# Replacements in a minibinder against a Toprim domain protein

Our target was a Toprim domain-containing protein from Cuniculiplasma.

Target sequence: MEPIIVEGDHDVKALREVGITGEIIKINQGISIENFCSRISSQYSKVILLTDFDRKGNELQSKISEILQSYGCKINSRFWYFIDHSFKIKSVEDLPWLLQENQ

Starting binder: DEEEEELEEEIDAILRRVFRLVRKRKRRGPARMREILRLRAQLEIQAIDAYASGDPTPETVRAIERLLRRVEREVAEYEEEEEEEERRRRRRQ

Co-folded model of the target and the binder:
């Protein structure tokens, strides 16, 4: 099982709207990023990392990946890179719009 | 557990197939290419949900394969459109 790590509540809502039923974990919990990653790596050997696609999301993607890897946790960023390279959306919140046929 | 690993390997193979199928397209007819990428996004969302739920089934893989076949059809149509445009350009020369 590989939980999906997102930035906030709006991202959780967007993923549920597009049909995600699996586990989603928010990173904004009022603790340091290092503490957050330590807790994640203690519970999971592998995660799906899905931050936003703006500058801050890019920085967060890199930082969390680096810390989780240092704990031996595997990171699945395939979907993030696909969306980042293929579309011009800034947020995971925009995924429902992106998946709609001809709005 | 061992069955789940086999299903995840099948999903991984499908993801690699879709990546190879869609990469390095030179011309992007806006509508057709957007549909190809949208279908790939749908396929990849189903794949990541299989991993996030931790309970992929043979039906999960079949649903993903149906999306792969849709992507394959759209790519074939895209390639036919590119070949037709190339023939039209050569006739004008």
């Amino acid at each position: 099982m590989e939980p999906i790590i997102v930035e906030g509540d709006h991202d959780v809502k967007a993923l549920r709207e597009v049909g995600i039923t699996g586990e989603i974990i928010k990173i904004n919990q009022g603790i340091s990023i290092e503490n957050f990653c330590s807790r994640i790596s203690s519970q999971y050997s592998k995660v799906i990392l899905l931050t936003d696609f703006d500058r801050k999301g890019n920085e967060l993607q890199s930082k969390i990946s680096e810390i989780l890897q240092s704990y031996g946790c595997k990171i699945n960023s395939r979907f993030w890179y696909f969306i980042d390279h293929s579309f011009k959306i800034k947020s995971v919140e925009d995924l429902p719009w992106l998946l709609q046929e001809n709005q | 557990d061992e069955e789940e690993e086999e299903l995840e390997e099948e999903i991984d193979a499908i993801l690699r197939r879709v990546f190879r199928l869609v990469r390095k397209r030179k011309r992007r007819g806006p509508a057709r290419m957007r549909e190809i990428l949208r279908l790939r996004a749908q396929l990849e969302i189903q794949a990541i949900d299989a991993y996030a739920s931790g309970d992929p089934t043979p039906e999960t893989v079949r649903a993903i394969e149906r999306l792969l076949r849709r992507v394959e059809r759209e790519v074939a149509e895209y390639e036919e459109e590119e070949e037709e445009e190339e023939r039209r350009r050569r006739r004008r020369q």

Every structure and binding change that follows is a computational prediction, not a laboratory observation.

## L37V/Q42A/A52L/G54E

The L37V/Q42A/A52L/G54E form of the binder was predicted to grip the target far less tightly than the starting design, our first baseline. Binder A52, on the second helix, had nestled against target I4 and G22 while sharing a backbone hydrogen bond with E23. Leucine may have crowded that spot, and the shorter V37 may have reached target F82, S86 and F87 poorly. No reliable complex emerged to test either idea.

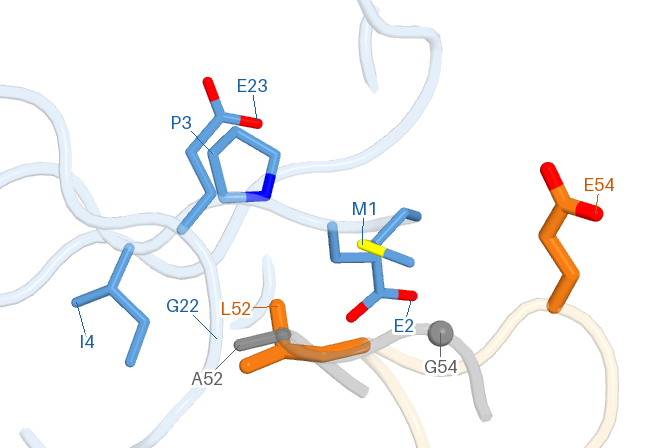
A52L and G54E are shown near target M1, I4, G22 and E23, with old side chains gray, new ones orange and target residues blue. These views use one predicted model apiece and draw its polar contacts as dashes; the discussion ignores those that don't recur across predictions.

## L37M/I45W/I48Y/A52Y

In the L37M/I45W/I48Y/A52Y mutant, predicted recognition of the target was much poorer. Binder I45 and I48 had covered a hydrophobic patch formed by target V18, I20, I48, F79 and L99. Three new aromatic side chains on that helix face were plausibly too bulky, although the mutant's placement was uncertain.

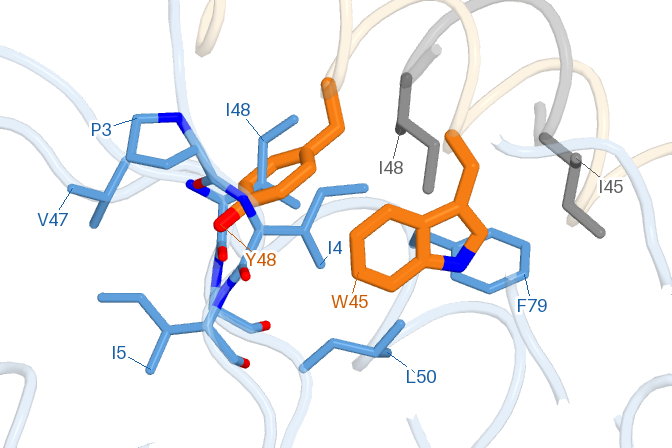
I45W and I48Y are laid onto the baseline pose beside target I4, I48, L50 and F79.

## L15H/R38V/A52S/S53I

With L15H/R38V/A52S/S53I, the modelled binder appeared to bind less tightly. Binder V38 still touched target L99, but lacked arginine's hydrogen bond to that backbone and its salt bridge with target E101. Binder S52 hydrogen-bonded to the target backbone at E2 and E23, yet gave up alanine's packing against I4 and G22. These losses may have outweighed gains such as binder H15 settling against target R78.

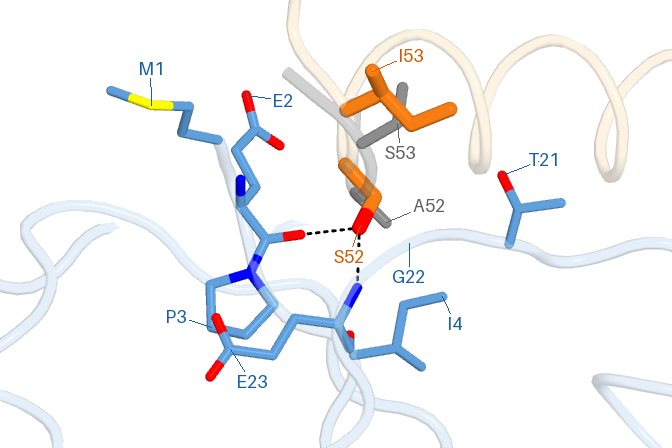
A52S and S53I are shown with target E2, I4, G22 and E23.

## D12Q/A52L/G54Y

The D12Q/A52L/G54Y form was computed to grip the target far less tightly. Neutralizing binder D12, on the first helix, removed its salt bridge with target R78. Binder L52 left alanine's niche and only grazed target E2 and N76, while Y54, in a loop, leaned on target M1. Binder R38 also lost its salt bridge and Y51 its backbone bond to target E2, suggesting a broader shift.

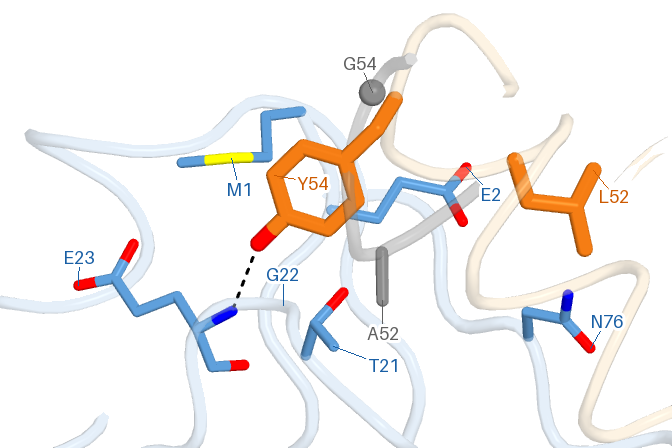
A52L and G54Y appear near target M1, E2 and N76, with the baseline laid onto the new pose.

## R38V/A41Y/I45Q

In the R38V/A41Y/I45Q mutant, computed recognition was much poorer, and no dependable pose was found. Binder A41 had rested against target F82, perhaps leaving no room for tyrosine. Binder Q45 would also have brought a polar amide to the hydrophobic patch, and V38 could not form arginine's salt bridge.

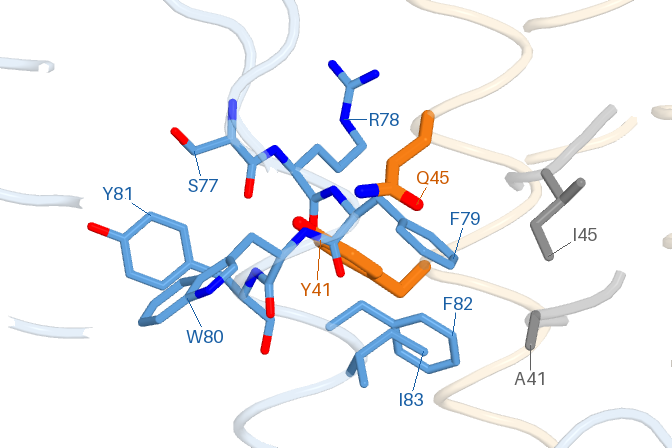
I45Q and A41Y are laid onto the baseline pose near target F79 and F82.

## L37Y/I45V/S53A

With L37Y/I45V/S53A, the modelled binder appeared to bind about as tightly, and the baseline stayed unchanged. Binder V45 kept target I20 and F79 but no longer reached V18 or L99, while binder Y37 retained target S86 and F87. Position 53 hardly met the target either way. A smaller hydrophobic residue at 45 seemed tolerable in this company.

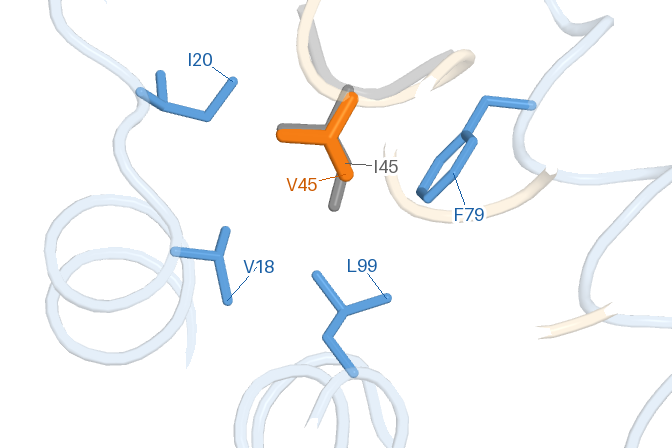
I45V is shown among target V18, I20, F79 and L99.

## R38Y/E44W/Y51N/A52N

The R38Y/E44W/Y51N/A52N form was predicted to grip far less tightly. Binder E44 had lain against target F79 and F82, where tryptophan might not fit, and the two asparagines replaced residues that had packed against target E2, I4 and G22. Without a trustworthy pose, the cause remained open.

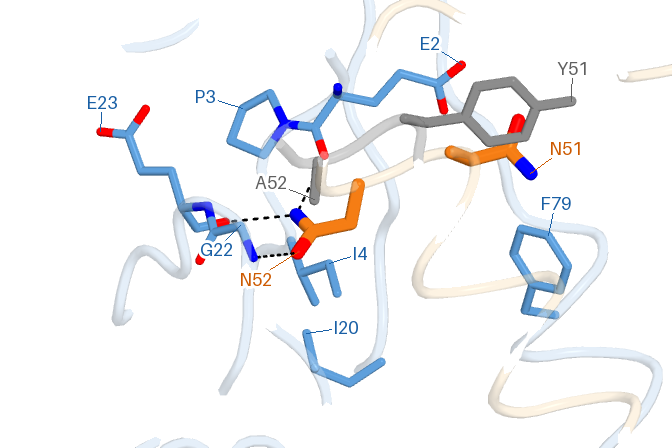
A52N and Y51N are shown near target E2, I4, G22 and E23.

## R38H/R40G/E44A/I48M

In the R38H/R40G/E44A/I48M mutant, predicted recognition was better, and all four replacements entered the baseline. The flexible binder M48 kept target I48 and F79 and exchanged I20 for L50. Binder A44 still met target F79 and F82, now without placing a charge beside their rings, and binder L15 gained contact with both.

Better hydrophobic matching may therefore have paid for the losses: binder G40 scarcely reached target F82, and binder H38 touched target L99 without arginine's polar bonds. We could not credit any single replacement.

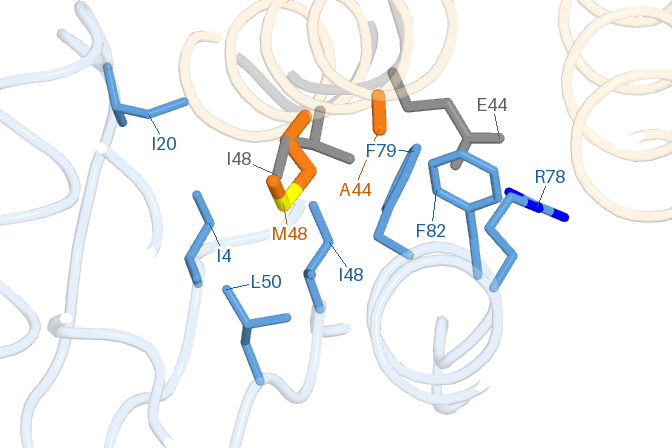
I48M and E44A are shown with target I48, L50, F79 and F82.

## L15W/G40A/I45M

With L15W/G40A/I45M, the modelled binder appeared to bind far less tightly than this new baseline. Binder W15 added target R78 to its neighbours, binder A40 met target F82, and binder M45 lost target I20. Tryptophan's bulk or the loss of isoleucine's branched shape might have hurt, but the contacts did not explain so large a drop.

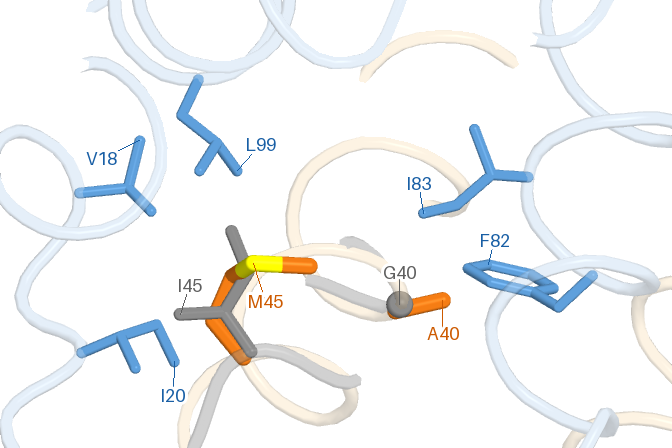
I45M and G40A are shown near target V18, I20, F82 and L99.

## L15F/H38F/Y51V/A52E

The L15F/H38F/Y51V/A52E form was predicted to grip about as tightly and was not kept. Binder E52 preserved the packing against target I4 and G22 and hydrogen-bonded to the backbone of E2, G22 and E23, perhaps offsetting the backbone bond lost at binder 51. Binder F15 kept leucine's partners, while F38 extended from target L99 to Q100 and E101.

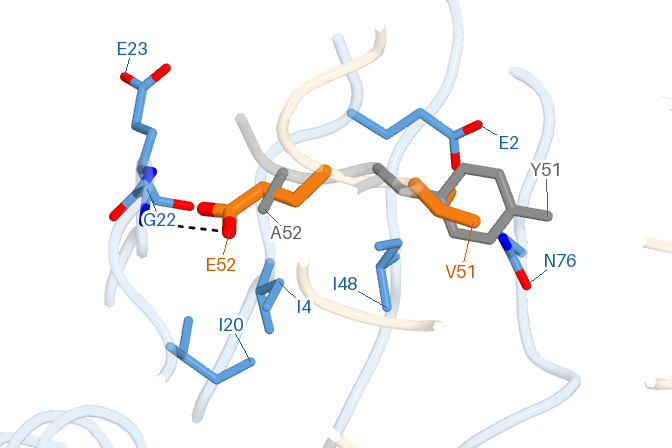
A52E and Y51V are shown beside target E2, I4, G22 and E23.

## L15F/V22T/L37E

In the L15F/V22T/L37E mutant, computed recognition was poorer. Binder F15 again lay against target F79 and F82, and binder T22 added a hydrogen bond to the backbone of target S86. However, binder E37 put a carboxylate beside target F87, where shedding its water could be costly. Binder F19 also lost touch with target F82.

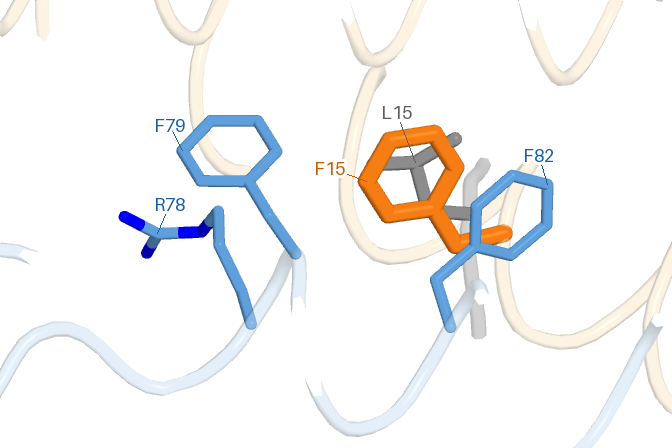
L15F is shown with target R78, F79 and F82.

## L15V/L37F/A52L/S53L

With L15V/L37F/A52L/S53L, the modelled binder appeared to bind far less tightly and could not be placed reliably. Shortening binder L15 may have withdrawn it from target F79 and F82, while leucine at 52 again risked crowding the approach to target G22.

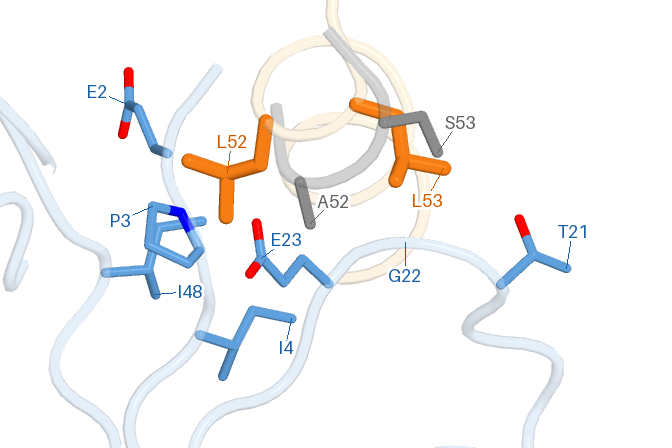
A52L and S53L are laid onto the baseline pose near target I4, T21, G22 and E23.

## V18L/H38W/M48I/A52K

The V18L/H38W/M48I/A52K form was computed to grip far less tightly. It removed the methionine that had reached target L50, and enlarged binder residues 18, 38 and 52, which had faced target F82, L99 and G22 respectively. Crowding was plausible, but the pose was too uncertain to say.

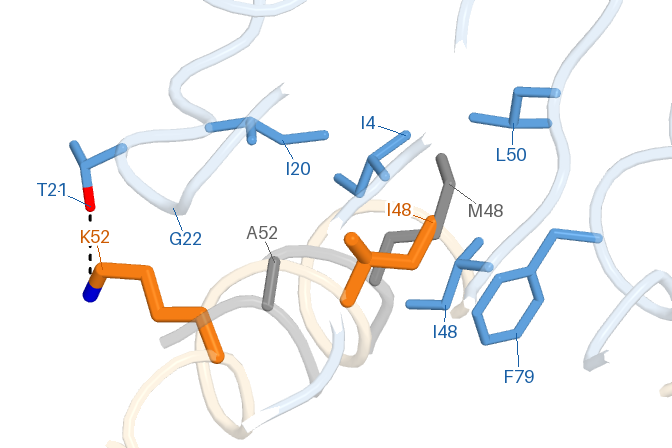
A52K and M48I are shown near target I4, G22, L50 and F79.

## V18I/F19I/Y51L

In the V18I/F19I/Y51L mutant, predicted recognition was better, and these replacements joined the baseline. On the first helix, binder I18 stayed against target F82, while binder I19 kept target F82 and H85 and added Y81. Binder R23 also gained a hydrogen bond to that tyrosine. Binder L51 preserved the backbone bond to target E2 and the packing against E2, I48 and F79. The new contacts suggested a better-seated first helix, though no replacement was tested alone.

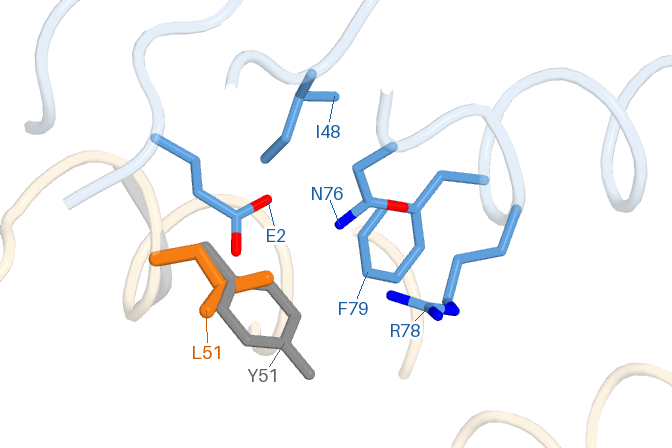
Y51L is shown with target E2, I48 and F79.

## A47H/L51Y/A52L

With A47H/L51Y/A52L, the modelled binder appeared to bind less tightly than the updated baseline. Binder residues 47 and 51 had both touched target F79, and neither now held a stable contact. Binder L52 left target I4, G22 and E23 for E2 and I48, taking over its neighbour's backbone bond. The helix end seemed to have slipped out of register.

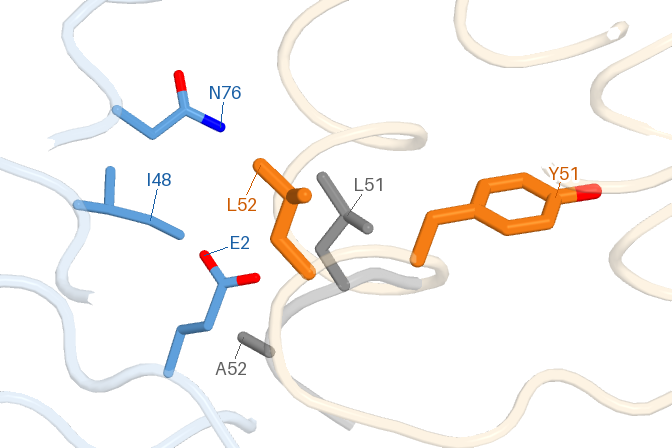
A52L and L51Y appear near target E2, I48 and N76, with the baseline laid onto the new pose.

## I18M/R23K/L37E/A52Y

The I18M/R23K/L37E/A52Y form was predicted to grip far less tightly. Binder M18 still met target F82, and binder K23 still hydrogen-bonded to target Y81. Binder Y52, however, moved to target E2 and F79, and binder L51 lost target E2 and I48. That displacement may have compounded the cost of a charged binder E37 beside target F87.

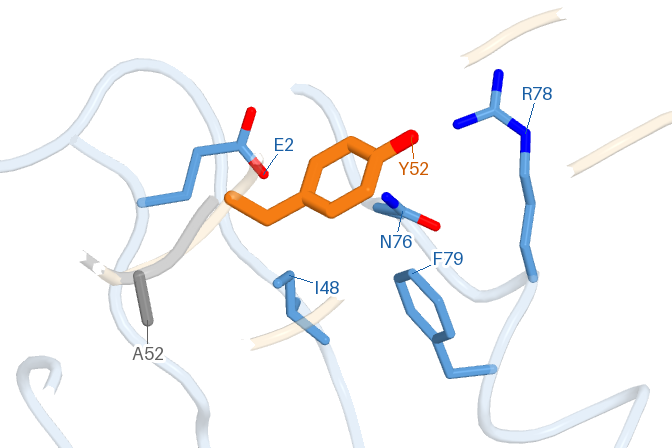
A52Y appears near target E2, I48 and F79, with the baseline laid onto the new pose.

## E2P/G29Q/S53T

In the E2P/G29Q/S53T mutant, predicted recognition was essentially intact, and the baseline stood. Binder positions 2, in the first helix, and 29, in a loop, made no lasting target contact before or after. Binder T53, much like serine, only brushed target T21 and G22, and now M1, which probably explained the indifference.

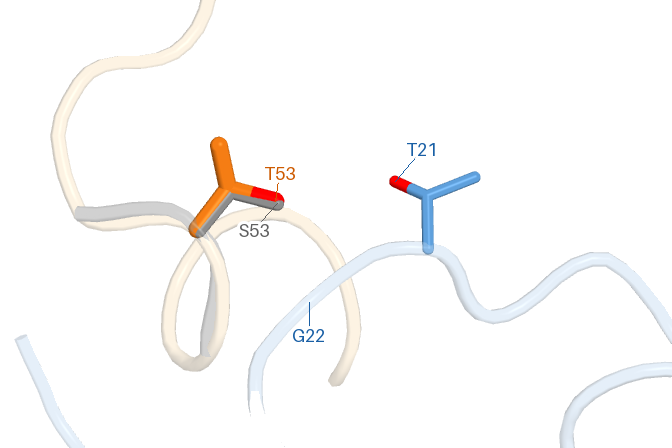
S53T is shown beside target T21 and G22.

## V18I/F19I/R38H/R40G/E44A/I48M/Y51L

The best design overall carried V18I/F19I/R38H/R40G/E44A/I48M/Y51L. It was predicted to bind far more tightly than the starting design, through a confidently modelled interface.

Final binder: DEEEEELEEEIDAILRRIIRLVRKRKRRGPARMREILHLGAQLAIQAMDALASGDPTPETVRAIERLLRRVEREVAEYEEEEEEEERRRRRRQ

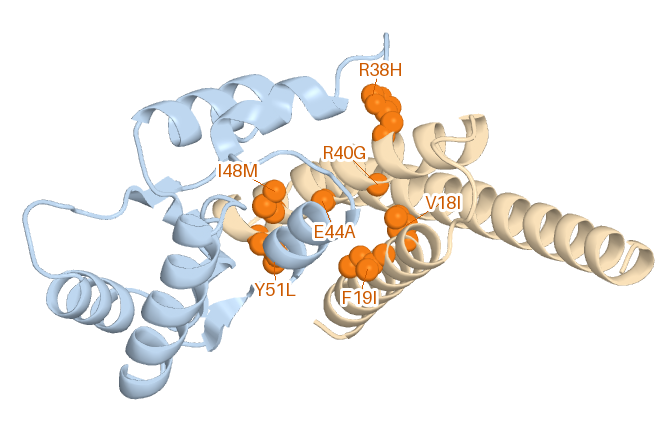
The final complex shows the target in pale blue and the binder in pale orange, with side chains changed from the start as orange spheres.

So what did this target want? The predictions favored moderately sized hydrophobic side chains on two helices. On the first, binder L15, I18 and I19 covered target F79, Y81, F82 and H85, flanked by binder D12 pairing with target R78 and binder R23 bonding to target Y81. On the second, binder L37 met target F87, binder I45 met target V18, I20 and L99, and binder M48 and L51 shared target I48 and F79. Small alanines at binder 41, 44 and 47 sat against the target's aromatic rings.

The predictions also favored a close approach to the target's backbone. Binder D49, never varied, hydrogen-bonded to target T21 and G22, while binder L51 and A52 bonded to target E2 and E23. Alanine looked safest at 52, where only the glutamate-bearing mutant held level.

Because replacements always came in groups, the warnings remain inferences. The predictions disfavored designs with leucine or tyrosine at binder 52, glutamate at 37, or tryptophan, glutamine or methionine in place of a branched hydrophobic residue at 45.